Student: The target is a DUF1524 domain-containing protein from Flavobacteriales.

Target sequence: MIGKCKLYDIECELKKSHLIPKFAFDYMKKTGGRFLRGHENPNKRVQDGITKFLLSEKAEQEFSKRERWFANNIFFPYLENNKQLFHYNEDLSYFMVSVFWRVLLDQLEHPTSNVPELKFLNETADEWKEFLANNKHPKNFDNLNIFLTDRISNSVSNLKSSDIYLSRMIDATIVVNNDYSTVAVYVKFLRFIMWSIVKGKPTTGNNLRVSFSPSKLTLPQSIQDNYFGGFLYNRIKMIDDGPKISAEQEKKIVEEILKNEKDFFNSDMYKSLKNDNNLNEKASH

Starting minibinder: MTELPIDDDNLSFEELIYYLKEKFPEAVLFAIKKDYDEEKKRKYWRVFLYDEDGELILDGIVYIN

Modelled complex:
């Protein structure tokens, strides 16, 4: 397909681009996704299949380079080796902005409304584009945060799916309050929650903010922000209150478990389900 | 999950917010995502609206082209 690369504005053969990095979906499927459909619609495949003709080969190669960097230096070391301290360079902020930018572009596709209060989202997209294309540090939209979830040892509420959401769900959402004073791009894949506050007060917490310069990411982290805590609570509650797995889907899951018992009981998905069950039993007394 | 009564195959993000603010004046926070329904071969907006107490008041869907 011939068109204009969204990043470099050159006429080229456009490549299919994943909005959320493919390695996240591959890992989820490899580590237990065939046993349980744990998203907002349990009868629907997780959102890994959205590709768009957005970018040139050159842009895709730049993005893939930083996706591999994140996978090899943060994603796998945390998930598989329990690494707790990460030295990072400019590849981290590039990776994070590249995901935020693609999510933002997808959601702002062909705006036709006249909502002046949201005009700054085009400025956000432009500033992030300049960073990704020309290494121009964003001056106004430079708030990047990352949080690495761990297994919850205690339930602080009656939520039943806290660890399964925190450990396995993939989510990409623009969050807007009703007076447009707070706007954020929120991206979650497995144990990694990333967000950018594009308008509003920075998130309150420790060790969350990501630098555009070389720095370190140190665990433990904390989120002490009531608005973010409430948002996360409601995302988890939505799973508890959402549509049930159909009898046909339940049968398929049970059949898969019976066929692959060792893989299921060793999977990260099973560990998350077991942890949620243990937390629920503790809360009932 | 509620399918909203909007018949616009090209509803934009901004138009959706305008509609949601008008229909749900008690909503203080909107979480909005675009997704794809493999069964219907259609894109859709998924919307989650929360009130001032943080309670979910709508889990909605709007199909687009």
């Amino acid at each position: 397909m011939i068109g204009k690369c969204k990043l470099y504005d050159i006429e080229c053969e456009l490549k299919k681009s994943h909005l959320i990095p493919k390695f996240a979906f591959d890992y989820m499927k490899k580590t237990g996704g065939r046993f349980l459909r744990g998203h907002e619609n349990p009868n629907k495949r997780v959102q890994d299949g959205i590709t768009k003709f957005l970018l040139s080969e050159k842009a895709e190669q730049e993005f893939s380079k930083r996706e591999r960097w994140f996978a090899n230096n943060i994603f796998f070391p945390y998930l598989e080796n329990n690494k707790q301290l990460f030295h990072y360079n400019e590849d981290l902020s590039y990776f994070m902005v590249s995901v935020f930018w693609r999510v933002l572009l997808d959601q702002l596709e062909h705006p036709t409304s006249n909502v002046p209060e949201l005009k700054f989202l085009n400025e956000t997209a432009d500033e992030w584009k300049e960073f990704l294309a020309n290494n121009k540090h964003p001056k106004n939209f430079d708030n990047l945060n990352i949080f690495l979830t761990d297994r919850i040892s205690n339930s602080v509420s009656n939520l039943k799916s806290s660890d399964i959401y925190l450990s396995r769900m993939i989510d990409a959402t623009i969050v807007v309050n009703n007076d447009y004073s707070t706007v954020a791009v929120y991206v979650k894949f497995l144990r990694f929650i990333m967000w950018s506050i594009v308008k509003g007060k920075p998130t309150t917490g420790n060790n969350l903010r990501v630098s555009f310069s070389p720095s370190k990411l140190t665990l433990p982290q904390s989120i002490q922000d009531n608005y973010f805590g409430g948002f996360l609570y409601n995302r988890i509650k939505m799973i508890d209150d959402g549509p049930k797995i159909s009898a046909e889907q339940e049968k398929k899951i049970v059949e898969e478990i019976l066929k692959n018992e060792k893989d299921f009981f060793n999977s990260d998905m099973y560990k998350s389900l077991k942890n949620d069950n243990n937390l629920n039993e503790k809360a009932s007394h | 999950m509620t399918e909203l009564p909007i018949d616009d195959d090209n509803l934009s993000f901004e138009e959706l917010i305008y509609y949601l603010k008008e229909k749900f004046p008690e909503a203080v926070l909107f979480a909005i995502k675009k997704d794809y329904d493999e069964e219907k071969k259609r894109k859709y907006w998924r919307v989650f609206l929360y009130d001032e107490d943080g309670e979910l008041i709508l889990d909605g869907i709007v199909y687009i082209n």

Tutor: Every structure here, and every gain, loss or tie, is computed rather than measured.

Student: Does changing the binder's E to M at position 14, Y to R at 44 and R to N at 46 give the target a stronger partner?

Tutor: No, a weaker one is predicted. Binder E14, in the helix, lies against target V115 and L118, while binder R46, on the second strand, forms a salt bridge with target E40. Binder Y44 has no steady contact. The mutant cannot be placed reliably, so the cause is unclear.

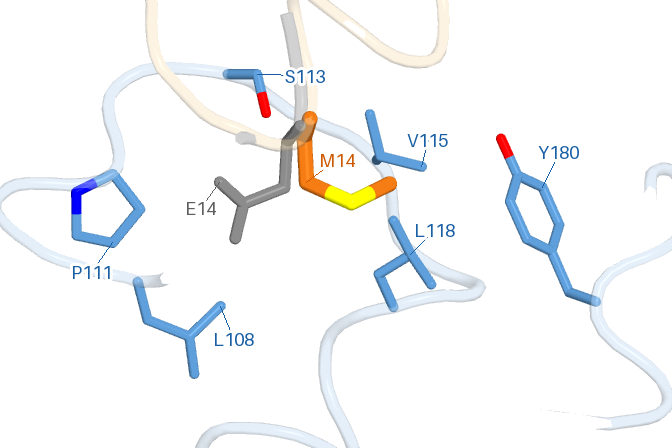
E to M at position 14, overlaid on the earlier pose near target V115 and L118, with the old side chain gray, the new orange and the target's residues blue. These views use one predicted model apiece and draw its polar contacts as dashes; the text follows the consensus of the predictions, so the two can differ.

Student: Is the effect of R to W at position 46 and F to P at 48 on affinity positive, negative or null?

Tutor: Negative in the prediction, with no dependable pose. The salt bridge goes, as does the ring resting on target R235 and M238. Proline, lacking a backbone NH, may also disrupt the second strand.

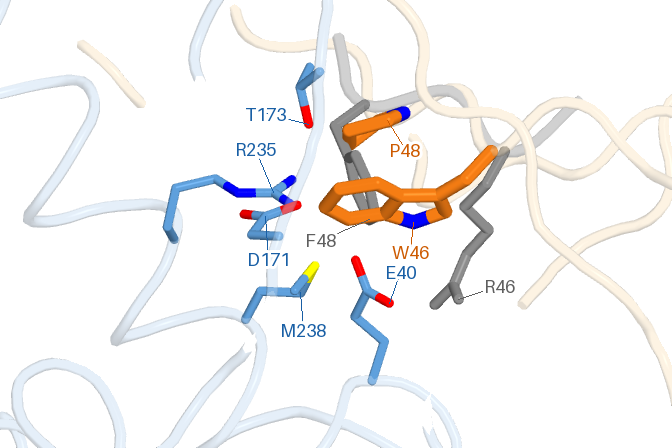
R to W at position 46 and F to P at 48, overlaid on the earlier pose near target E40, R235 and M238.

Student: How does binding shift, if at all, with L to V at position 29 and W to Y at 45?

Tutor: Predicted binding shifts downward. Binder L29, on the first strand, touches target V175 and N177, and binder W45 meets target Q107. Smaller side chains may fill these spaces less well, but the mutant's placement is uncertain.

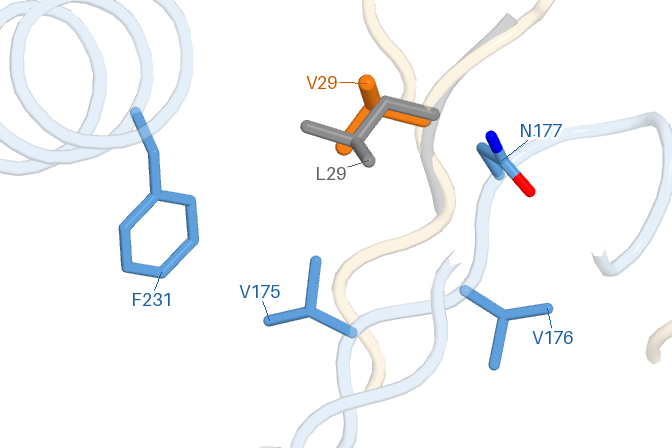
L to V at position 29, overlaid on the earlier pose near target V175 and N177.

Student: What would you expect from N to D at position 10, L to T at 29 and D to E at 35?

Tutor: Probably weaker binding. The leucine is replaced again, a loop gains a charge, and position 35, originally near target E40, stays negative. Without a trustworthy pose, none can be singled out.

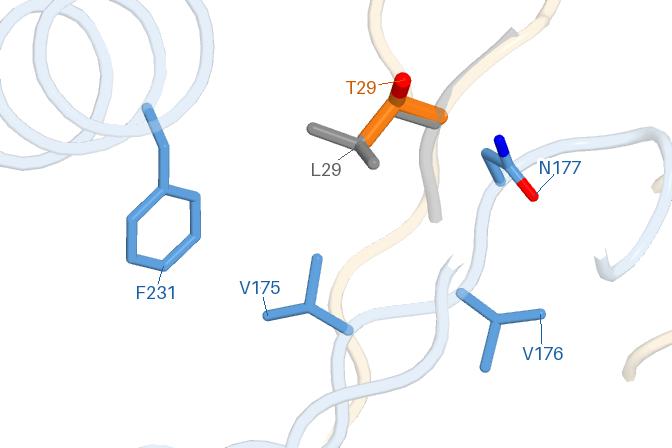
L to T at position 29, overlaid on the earlier pose near target V175 and N177.

Student: With D to P at position 9, E to P at 14 and G to N at 54, should we expect improvement?

Tutor: Yes, a large improvement is expected, and this mutant replaces the starting design as the incumbent. Binder P14 keeps the contact with target V115, plausibly suiting that nonpolar patch better than glutamate. Nearby, binder S12 now meets target H110, and binder I17 meets target L118. At loop position 54, asparagine hydrogen-bonds to target N234, where glycine used its backbone. Position 9 still makes no steady contact. The credit belongs to the set.

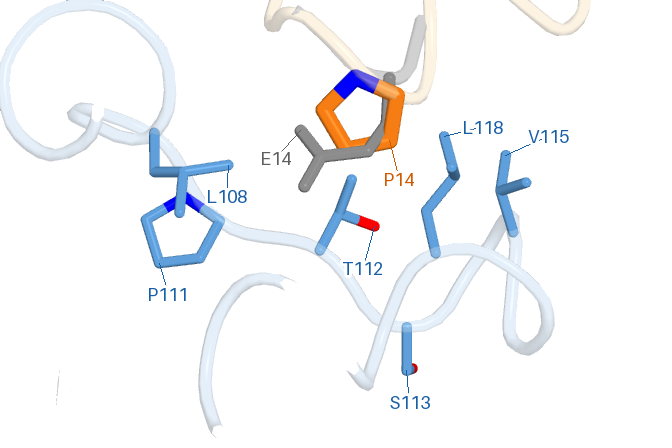
E to P at position 14, near target V115 and L118.

Student: Do L to T at position 29 and K to Q at 33 make a stronger partner than the incumbent?

Tutor: Yes, a stronger one is predicted, and both are kept. Threonine trades leucine's packing for hydrogen bonds to target N177 and Y227. The lysine, also on the first strand, forms salt bridges with target E40 and D171 but sits near the target's positive R235. Glutamine instead hydrogen-bonds to target T173 and R235, probably relieving repulsion. The same threonine appears in an earlier losing mutant, so its company seems to matter.

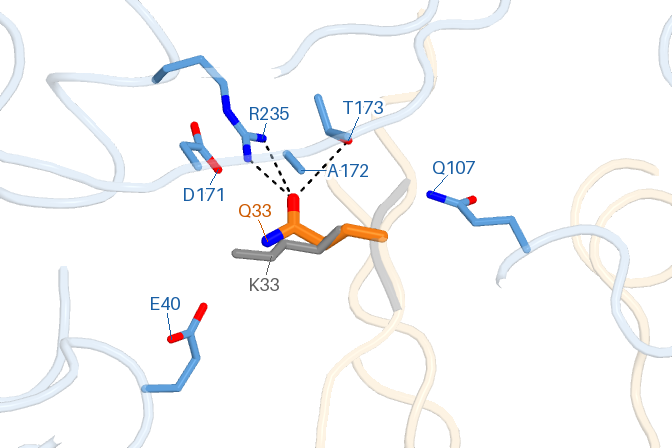
K to Q at position 33, near target D171, T173 and R235.

Student: Is the effect of I to K at position 17 and N to S at 54 positive, negative or null?

Tutor: Strongly negative, as modelled. Lysine still lies against target V176 and Y180, but brings charge to a nonpolar patch, which is probably costly. Serine touches target Y233 and loses asparagine's hydrogen bonds to target G230 and N234.

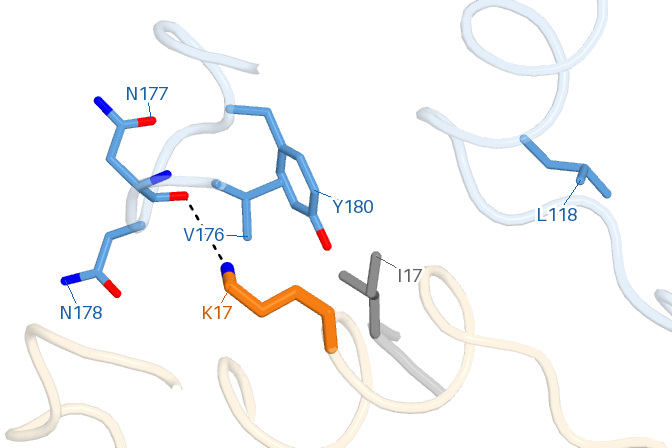
I to K at position 17, near target V176 and Y180.

Student: How does binding shift with V to N at position 28, E to D at 39 and Y to Q at 50?

Tutor: It is predicted to shift downward. Position 28 keeps its backbone bond to target N178, and loop position 39 has little contact to lose. Binder Q50 gains a hydrogen bond to target N234, but binder N54 exchanges its bonds to target G230 and N234 for one to N226. The two amides may compete.

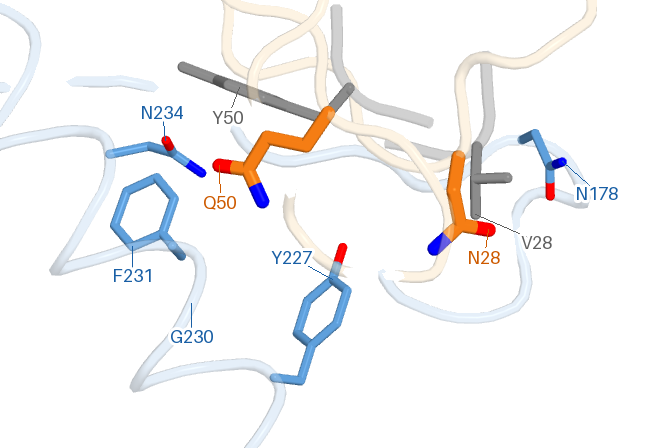
V to N at position 28 and Y to Q at 50, near target N178 and N234.

Student: What should T to V at position 29 and N to G at 54 do to binding?

Tutor: They are expected to weaken it greatly. Valine has threonine's shape without the hydroxyl, so the bonds to target N177 and Y227 vanish. Glycine lets go of target G230 and only grazes N234. Either loss could dominate.

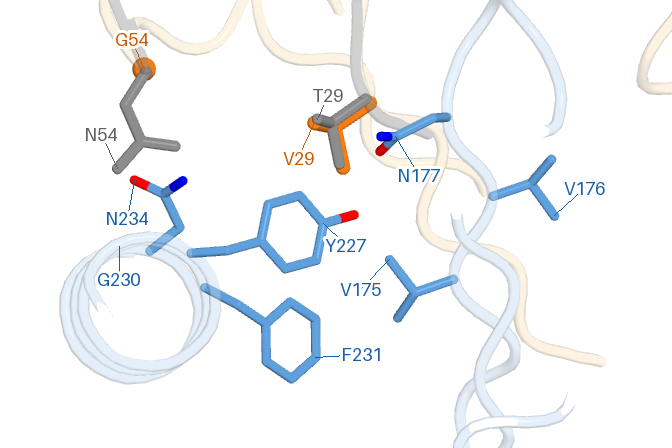
T to V at position 29 and N to G at 54, near target N177, Y227, G230 and N234.

Student: If we introduce E to N at position 15, R to N at 46 and F to W at 48, should the binder improve?

Tutor: No, expect a decline. Positions 15 and 46 hardly reach the target either way. Tryptophan keeps target M238 and adds H39 and R235, yet binder Q33 loses its bond to that arginine, and binder N54 its bond to target G230. The larger ring may unsettle these polar contacts.

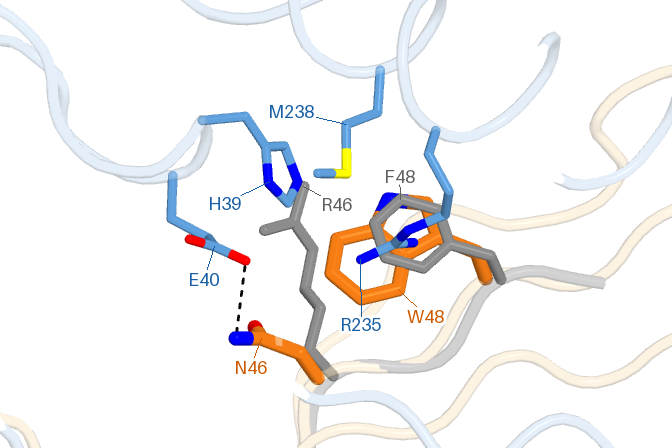
F to W at position 48 and R to N at 46, near target H39, E40, R235 and M238.

Student: Do A to S at position 31 and N to Q at 54 give the target a stronger partner?

Tutor: No, an equivalent one is predicted, so the incumbent stays. Serine adds first-strand hydrogen bonds to target T173 and R235, which alanine only brushes. However, binder Q33 loses its bond to target T173, and position 54 its bonds to target G230 and N234. Gains and losses may cancel.

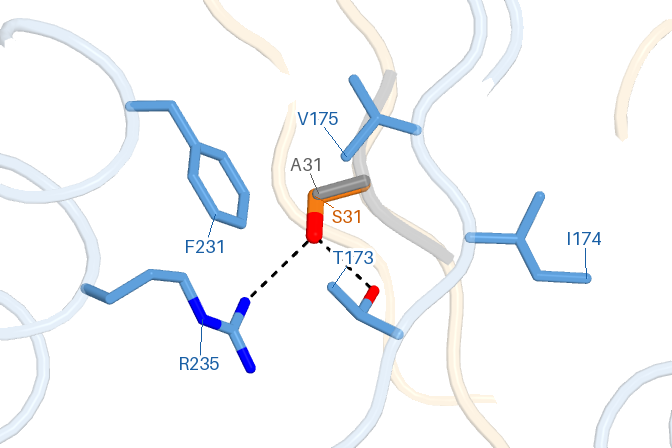
A to S at position 31, near target T173 and R235.

Student: Is the effect of F to E at position 13, I to H at 17 and E to D at 38 positive, negative or null?

Tutor: Sharply negative, by prediction. The helix's F13 nestles against target Q107, L121, I174 and V176. Glutamate finds hydrogen bonds but probably cannot replace that nonpolar bulk. Histidine loses target Y180, and aspartate loses target K44. The binder also shifts, breaking its backbone bonds to target N178.

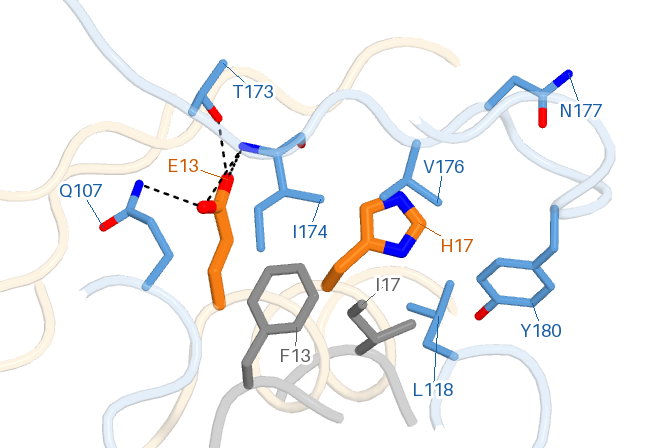
F to E at position 13 and I to H at 17, near target Q107, I174, V176 and Y180.

Student: How does binding shift with E to Y at position 15, V to L at 28 and N to H at 54?

Tutor: Computed binding shifts downward. Position 15 stays peripheral, and 28 keeps its backbone bond. Histidine leans on target Y227 and G230 and bonds to target N234 through its own backbone, but lacks asparagine's bond to target G230, a possible cause.

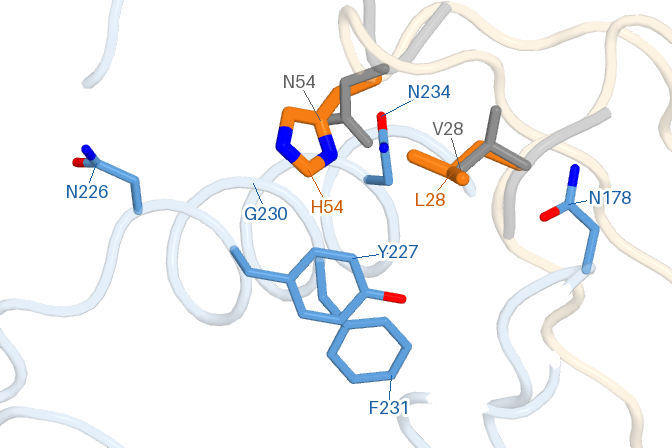
N to H at position 54 and V to L at 28, near target N178, Y227, G230 and N234.

Student: What would you expect from T to L at position 29, Q to K at 33 and K to R at 34?

Tutor: Much weaker predicted binding. The reversions remove the bonds to target N177 and Y227 and put a positive charge back beside target R235, though lysine's salt bridges return. Arginine keeps the links to target D106 and E109 but lies near the target's positive K52.

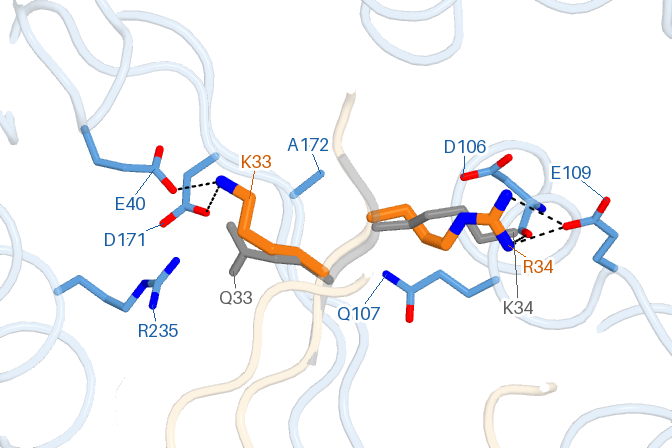
K to R at position 34 and Q to K at 33, near target D106, E109, D171 and R235.

Student: Should we expect improvement from P to E at position 14, Q to K at 33 and N to G at 54?

Tutor: No, expect a steep decline, with no reliable placement. These reversions remove the proline against target V115 and L118 and both hydrogen-bonding amides, supporting their value as a group.

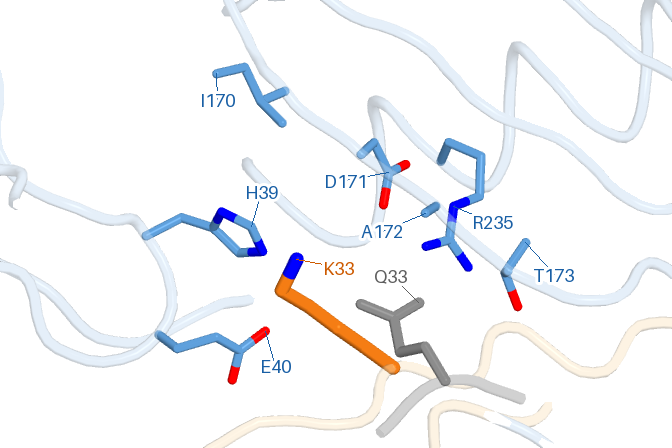
Q to K at position 33, near target D171, T173 and R235.

Student: Do D to E at position 35, W to F at 45 and E to K at 52 make a stronger partner?

Tutor: Yes, a stronger one is predicted, and it becomes the incumbent. Position 35 no longer holds its charge close to target E40, perhaps easing repulsion. Phenylalanine only skims target Q107, where tryptophan rests against it, and loop position 52 has no steady contact either way. The contacts explain little of this gain.

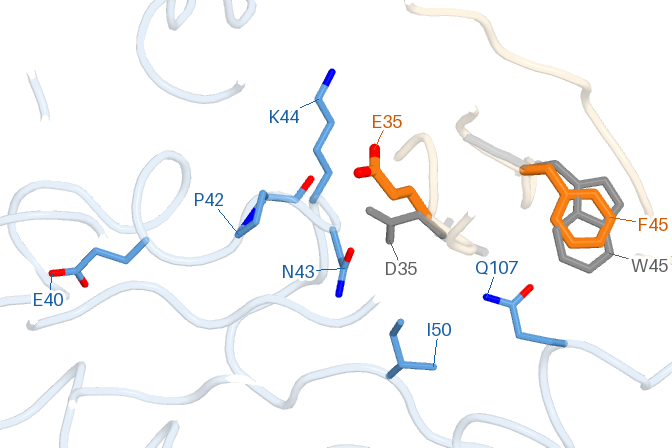
D to E at position 35 and W to F at 45, near target E40, K44 and Q107.

Student: Is the effect of P to A at position 9, K to M at 21 and A to S at 31 positive, negative or null?

Tutor: Strongly negative in the prediction. The helix's K21 hydrogen-bonds to the backbone of target N178, whereas methionine can only pack there. Positions 9 and 31 make little contact. The pose shifts, and bonds to target Y227 and R235 disappear, though no mutation can be blamed alone.

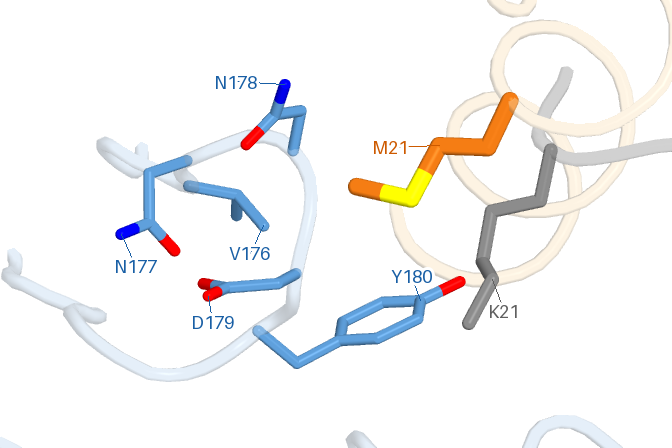
K to M at position 21, near target N178 and Y180.

Student: Which design is best overall?

Tutor: The incumbent, predicted to bind far better than the start. It carries P9, P14, T29, Q33, E35, F45, K52 and N54.

Final sequence: MTELPIDDPNLSFPELIYYLKEKFPEAVTFAIQKEYDEEKKRKYFRVFLYDKDNELILDGIVYIN

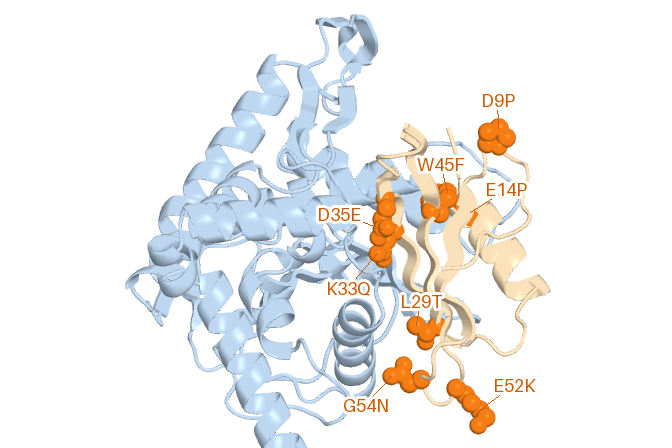
The final complex, with the target pale blue, the binder pale orange and side chains that differ from the start as orange spheres.

Student: What does this target want from a binder?

Tutor: The predictions favor a strand whose positions 28, 30 and 32 pair with the backbone of target N178, V176 and I174. Beside it, the binder's nonpolar F13, P14 and I17 cover the patch around target V115, L118, V176 and Y180, while binder F48 and Y50 rest on target M238 and N234.

They also favor neutral hydrogen-bonding side chains: threonine at 29 for target Y227, glutamine at 33 for target T173 and R235, and asparagine at 54 for target G230 and N234. Lysines at 21 and 34 reach target N178 and the target's acidic D106 and E109, respectively.

Because the mutations come in groups, each preference is an inference, but the predictions argue against charge at 13 or 17, lysine at 33, proline at 48, and glycine or serine at 54.